# A nanobody against the ribonuclease P protein component from Armatimonadota

Target sequence: MKTGLTRARFEEVFSTGKRVQAKFCRLMALPGEGRVGFAVSRKVGSIARRNRVRRRLAAAVRECAEPPDRELDIVVGARPEAADADFFEIVADLKQALTKMRERWESE

Starting nanobody, numbered sequentially along the chain: QVQLVESGGGLVQPGRSLRLSCAASGYTLSKYRTAWYRQAPGKQRELVASIFRNGIKIYADSVKGRFTISRDNGKNTVYLQMNSLKPEDTAVYYCNVGFRKYWGQGTQVTVSS

All structures and effects described here come from computation, not from experiment.

## The binder's loops and the target's Glu71

Do Y32V, F52L, I58L and G98Y make the binder stick better than the template, our best design so far?

Prediction: No, binding is far worse, and the model cannot place the variant reliably. In the template, the binder's Phe52 lies against the target's Pro31, Glu71, Leu72 and Trp105, a patch that leucine may cover less well. Tyrosine also adds bulk where the binder's Gly98 skims the target's Glu106. Neither explanation can be separated from the other mutations.

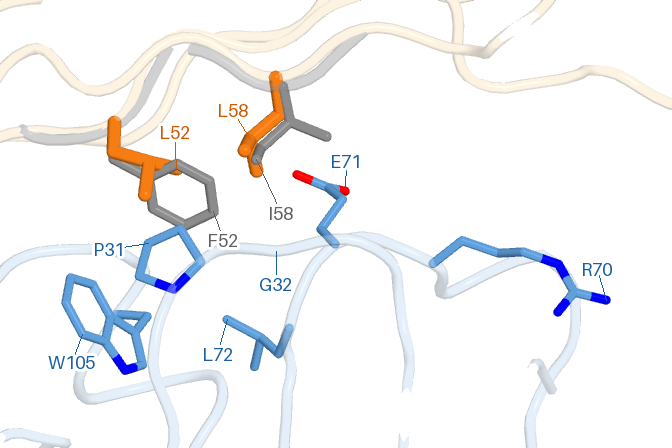
F52L and I58L laid onto the template's pose near the target's Pro31, Glu71 and Trp105, with old side chains gray, new ones orange and target residues blue. These views use one predicted model apiece and draw its polar contacts as dashes; the text goes by what most predictions agree on, which may be fewer bonds.

How does the S50I and F99A variant bind compared with the template?

Prediction: Much more weakly, with no dependable pose. The binder's Ser50 hydrogen bonds to the target's Glu71, which an isoleucine side chain cannot do. The binder's Phe99 rests on the target's Arg102, Trp105 and Glu106, and alanine removes that whole ring. Either loss could matter.

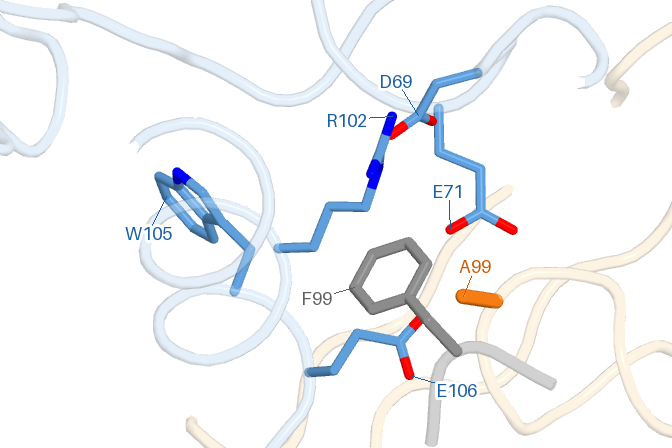
F99A beside the target's Arg102, Trp105 and Glu106.

Is the effect of F52P with I56W enhancing, neutral or detrimental?

Prediction: Strongly detrimental, and the binder's position becomes uncertain. Its Phe52 and Ile56 both contact the target's Pro31 in the template. Proline gives up the aromatic surface and constrains the backbone, while tryptophan may be too large for the place isoleucine fills.

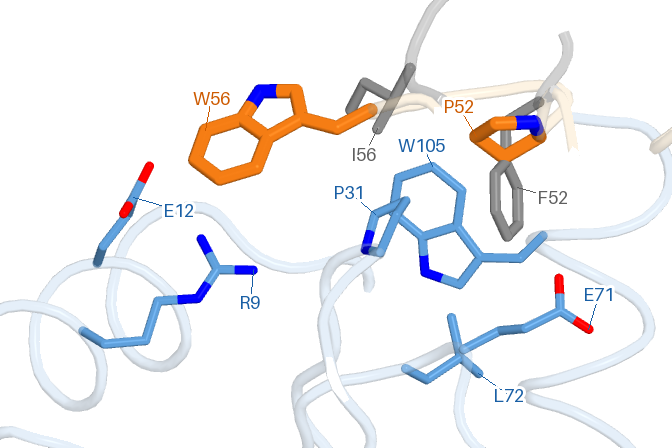
F52P and I56W laid onto the template's pose near the target's Pro31, Leu72 and Trp105.

Would S50R and R53K compromise the binder's hold?

Prediction: Yes, severely, leaving no trustworthy pose. Arginine might seem a natural partner for the target's Glu71, but the binder's little Ser50 already reaches it, so a long side chain may not fit. The binder's Arg53, which hydrogen bonds to the backbone of the target's Ser107, changes too, so the cause stays open.

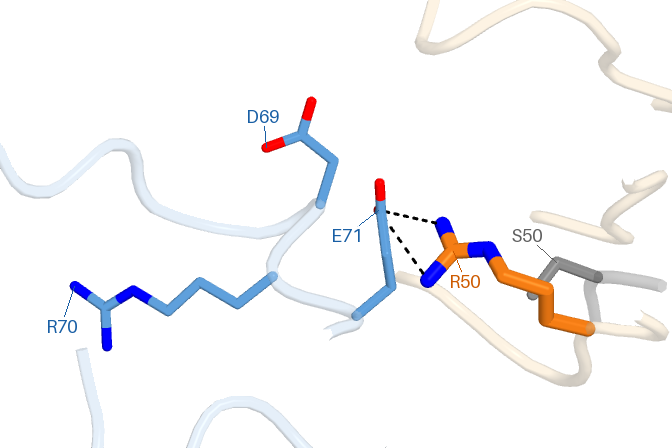
S50R near the target's Asp69, Arg70 and Glu71.

## CDR3 and the end of the target chain

Does the I58K, G98A, F99H and K101N variant show enhanced affinity?

Prediction: No, it is greatly diminished, and no convincing complex emerges. Lysine puts a charge where the binder's Ile58 meets the target's Pro31 and Gly32. Histidine offers the target's Trp105 a smaller, more polar ring than the binder's Phe99, and asparagine cannot keep the salt bridge from the binder's Lys101 to the target's Glu106. Their separate effects are unknown.

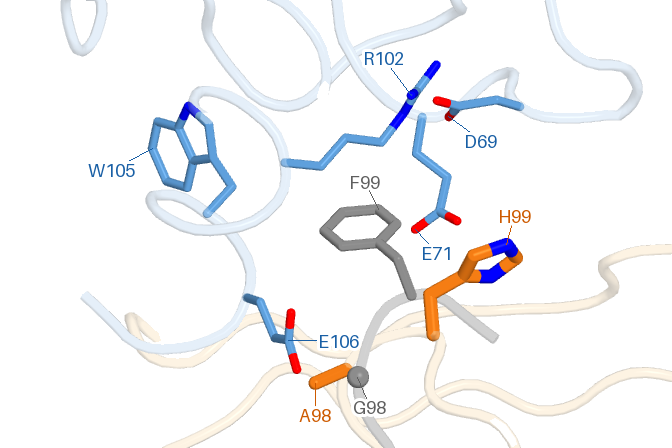
F99H and G98A laid onto the template's pose near the target's Arg102, Trp105 and Glu106.

Do R33W and F99Y help the binder stick?

Prediction: No, they make binding far worse and the pose unreliable. The binder's Arg33 ties two parts of the target together, with a salt bridge to Glu71 and a backbone hydrogen bond to Glu106. Tryptophan lacks the charge for that bridge, and tyrosine adds a hydroxyl that may not fit where the binder's Phe99 sits.

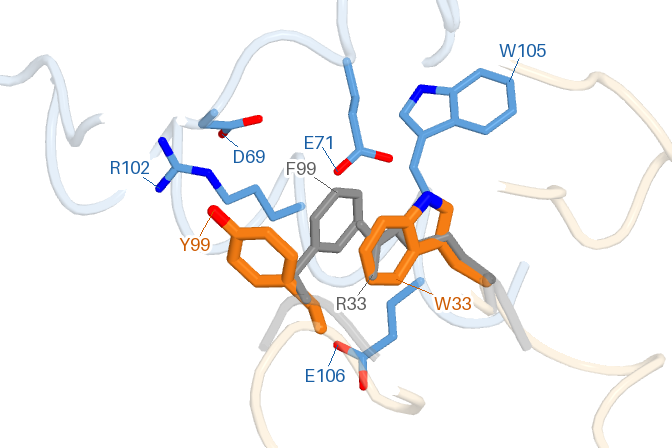
F99Y and R33W laid onto the template's pose near the target's Glu71, Trp105 and Glu106.

How does binding change with Y32T, N54M, I58V and R100P?

Prediction: It becomes much weaker, with no clear placement on the target. Smaller side chains replace the binder's Tyr32, which leans on the target's Ser107, and its Ile58, beside the target's Pro31 and Gly32. Proline removes the salt bridge from the binder's Arg100 to the target's Glu66 and may distort CDR3.

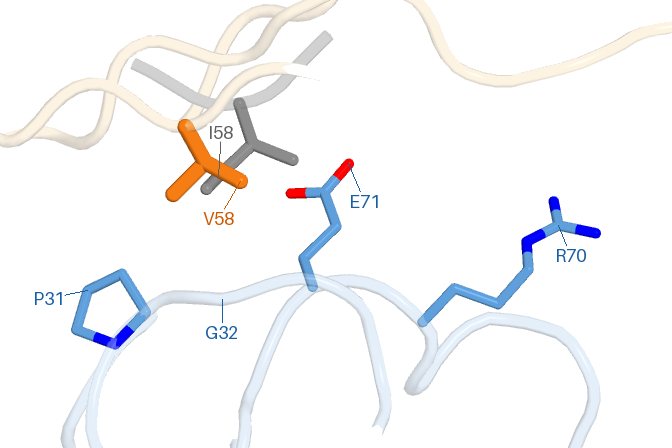
I58V beside the target's Pro31 and Gly32.

Are T34V and R53A together enhancing, neutral or detrimental?

Prediction: Enhancing, and this variant becomes the template. The binder's Arg53 hydrogen bond to the target's Ser107 backbone is gone, and Ala53 nestles against the target's last residue, Glu108. The binder's Lys31 now also contacts that glutamate and forms a backbone-to-backbone hydrogen bond with it.

Trimming the arginine plausibly lets the end of the target chain settle closer. The binder's position 34 has no steady target contact as threonine or valine, though an indirect contribution remains possible.

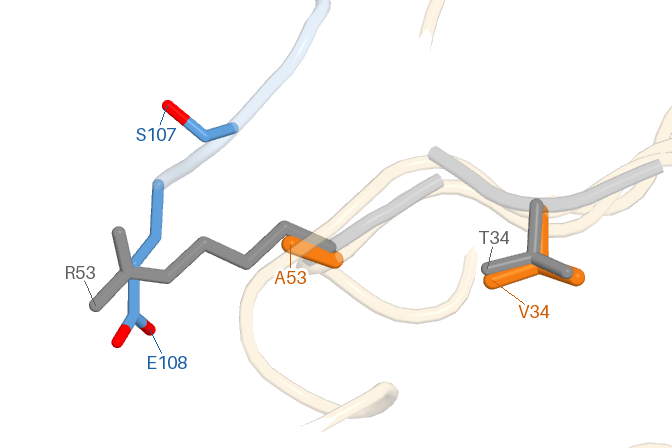
R53A and T34V, shown with the target's Ser107 and Glu108.

## Around the target's Trp105 and Glu108

Would K31R, A53S, N54D and R100E compromise the new template's hold?

Prediction: Yes, badly, and the model finds no secure pose. Serine makes the binder's Ala53 contact with the target's Glu108 more polar. Aspartate replaces the binder's Asn54, which only grazes the target's Trp105, and could bring a repelling negative charge near this acidic stretch.

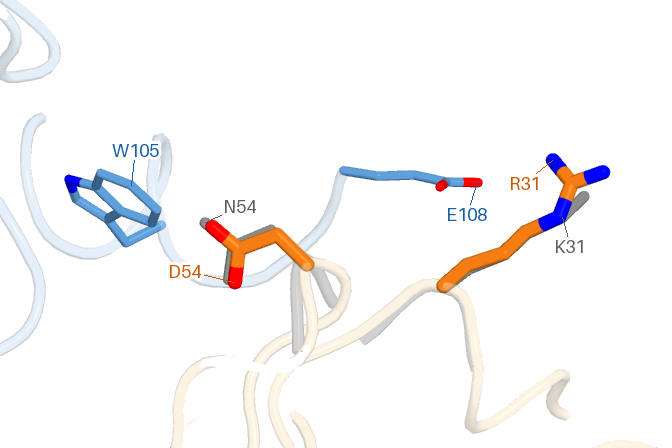
K31R and N54D laid onto the template's pose near the target's Trp105 and Glu108.

Do K31R and R100E alone enhance affinity?

Prediction: No, it is comparable, so the template stays. The binder's Arg31 keeps the lysine's contacts with the target's Glu108 and adds a salt bridge. The template's Arg100 rests on the target's Pro67, whereas Glu100 only brushes the target's Pro68. These changes may cancel, or both may matter little. The comparison points to A53S, N54D or both as the trouble in the previous variant.

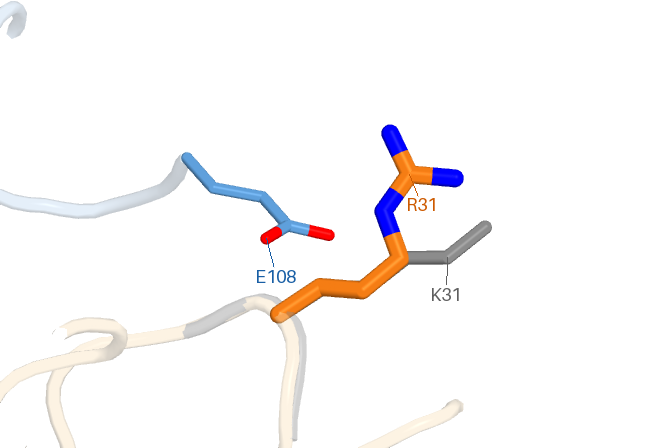
K31R beside the target's Glu108.

Does the binder stick better with S50T, F52L, N54H and F99Y?

Prediction: No, far worse, and its pose is in doubt. Threonine keeps the hydroxyl that the binder's Ser50 offers the target's Glu71, but adds a methyl group. The binder's Phe52 and Phe99, both against the target's Trp105, change shape at the same time. This surface may need a closer fit than similar side chains provide.

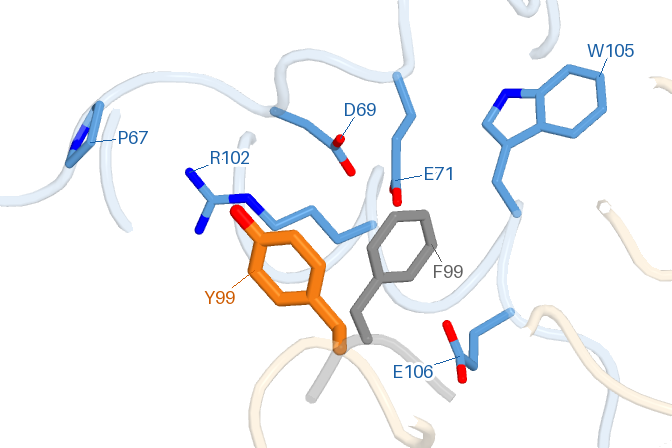
F99Y near the target's Arg102, Trp105 and Glu106.

How does the R33Y, N54S, I56L and G98I variant compare with the template?

Prediction: It binds much more weakly and cannot be positioned with confidence. As with tryptophan earlier, tyrosine cannot supply the salt bridge from the binder's Arg33 to the target's Glu71. Isoleucine in place of the binder's Gly98 could also crowd the target's Glu106 or strain the loop.

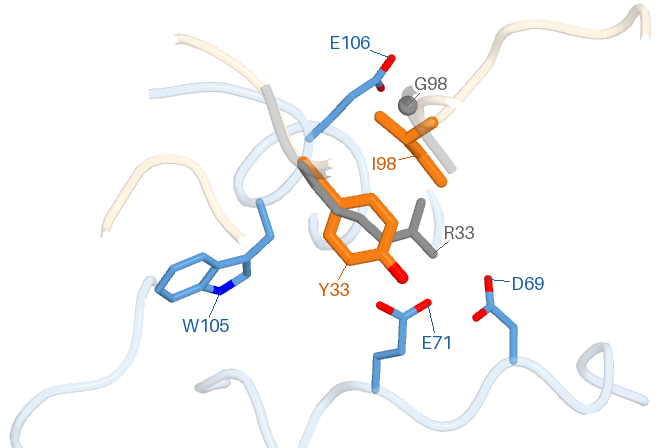
R33Y and G98I laid onto the template's pose near the target's Glu71 and Glu106.

Is K31R with N54Y enhancing, neutral or detrimental?

Prediction: Detrimental. The binder's Arg31 again adds a salt bridge to the target's Glu108, and Tyr54 lies against the target's Trp105 and Glu108, where asparagine only grazed the tryptophan. These added contacts do not explain the decline. Since K31R also appears in a neutral variant, tyrosine is the likelier cause.

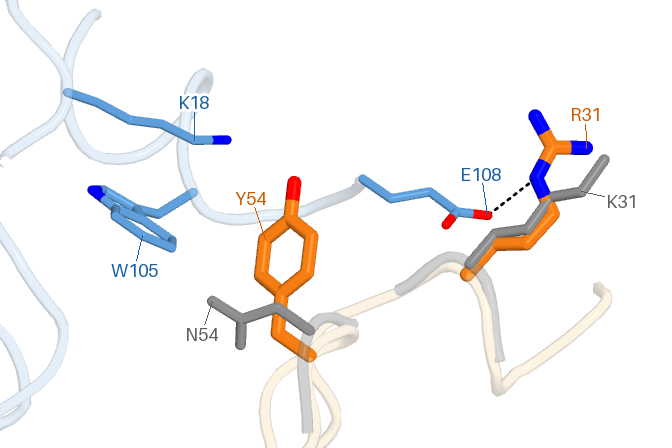
K31R and N54Y near the target's Trp105 and Glu108.

Would N54R and K101R compromise the hold?

Prediction: Yes, it loosens. The binder's Arg54 forms a salt bridge with the target's Glu108. Its Arg101 forms another with the target's Glu106, which Lys101 scarcely reaches in this template, and its Tyr37 gains a hydrogen bond to the target's Glu71. However, the binder's Lys31 no longer sits snugly against that terminal Glu108. Perhaps the new arginine at 54 disturbs the fit there, and exposed salt bridges repay too little.

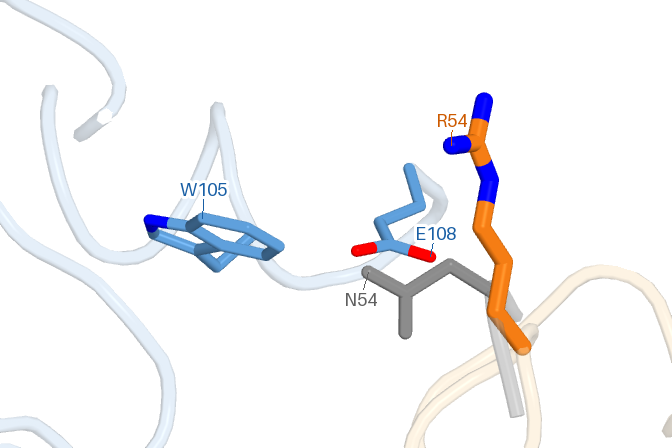
N54R near the target's Trp105 and Glu108.

## CDR1, CDR2 and the target's Pro31 loop

Does the K31R, I56T, I58L and K101Q variant show enhanced affinity?

Prediction: Yes, and it becomes the template. The binder's Arg31 keeps the backbone hydrogen bond and close contact with the target's Glu108, this time without a salt bridge. Its Thr56 meets the target's Pro31, as isoleucine did, while Leu58 trades that proline for the target's Glu71 and stays against the target's Gly32.

The binder's Gln101 has no steady contact, but its Phe99 gains a backbone hydrogen bond to the target's Glu106. The gain may come from slightly better seating overall, and no single mutation can take the credit. I58L was also in the first variant, whose loss therefore probably had other causes.

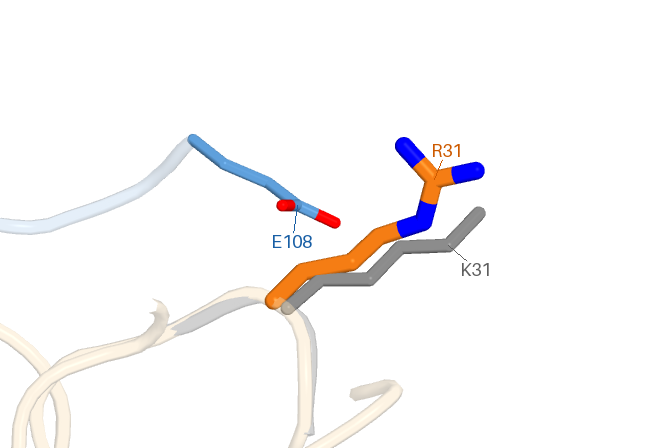
K31R beside the target's Glu108.

Do R33I, T56V, L58G and G98R make this template stick better?

Prediction: No, binding is far worse, with no credible pose. The target's Glu71 loses both its salt bridge to the binder's Arg33 and the side chain of the binder's Leu58. Arginine in place of the binder's Gly98 brings a positive charge near the target's Glu106, but there may be no room for it.

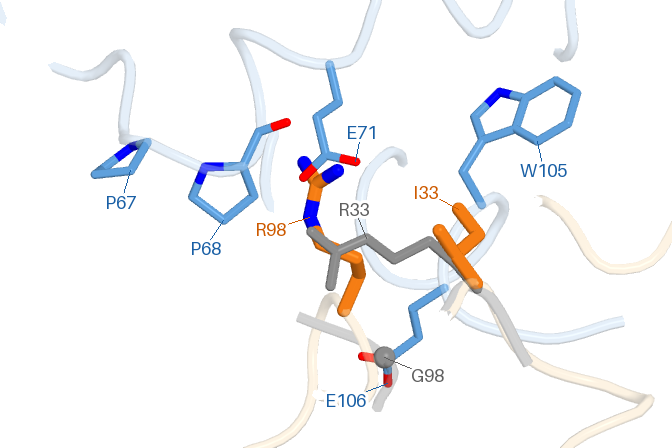
R33I and G98R laid onto the template's pose near the target's Glu71 and Glu106.

How does the S30G, Y32F, S50I and F52L variant bind relative to the template?

Prediction: Much more weakly, and where it sits is unclear. The binder's Ser30 has no steady target contact, and phenylalanine keeps the ring its Tyr32 presents to the target's Ser107. Likelier causes are the loss of the binder's Ser50 hydrogen bond to the target's Glu71 and of its Phe52 ring against the target's Pro31 and Trp105.

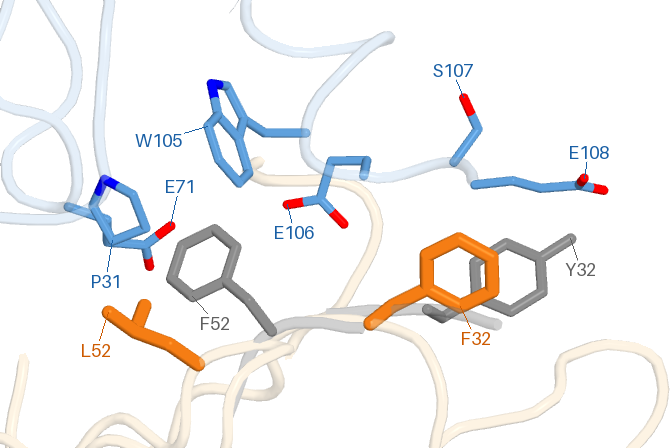
F52L and Y32F near the target's Pro31, Trp105 and Ser107.

## The whole interface

The best design carries K31R, T34V, R53A, I56T, I58L and K101Q. It has a confidently modelled interface and is predicted to bind far better than the starting nanobody.

Final sequence: QVQLVESGGGLVQPGRSLRLSCAASGYTLSRYRVAWYRQAPGKQRELVASIFANGTKLYADSVKGRFTISRDNGKNTVYLQMNSLKPEDTAVYYCNVGFRQYWGQGTQVTVSS

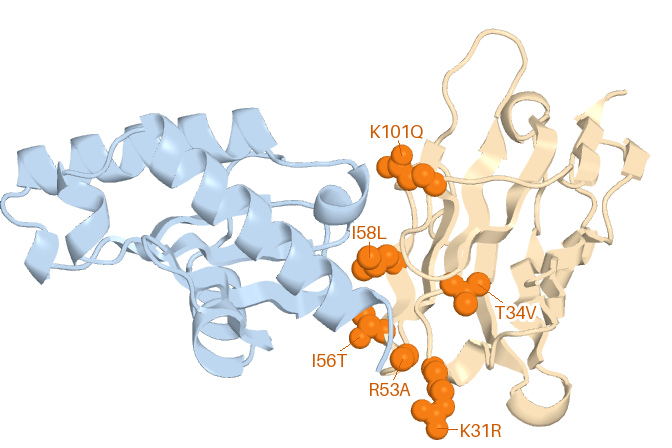
The final complex, with the target pale blue, the binder pale orange and side chains that differ from the start as orange spheres.

The predictions favor a binder that surrounds the target's Glu71 with a positive Arg33, a small hydrogen-bonding Ser50 and the nonpolar Leu47 and Leu58. They also favor phenylalanines at binder positions 52 and 99, which together cover the target's Pro31, Pro68, Arg102 and Trp105. Every variant that replaces Arg33, Ser50 or either phenylalanine fares far worse, though always with other mutations present.

Along the target's Glu106 to Glu108, the predictions favor close fit, with backbone hydrogen bonds from the binder's Arg31, Arg33 and Phe99, its Tyr32 against the target's Ser107, and a small alanine at binder position 53. The binder's Thr56 suffices beside the target's Pro31, and its position 101 needs no charge.

What the predictions discourage, again from combined mutations, is enlarging the binder's Gly98, replacing its Asn54, or adding charges just because the target is acidic here. None of the variants that add a salt bridge to the target's Glu108 is predicted to bind better than its template.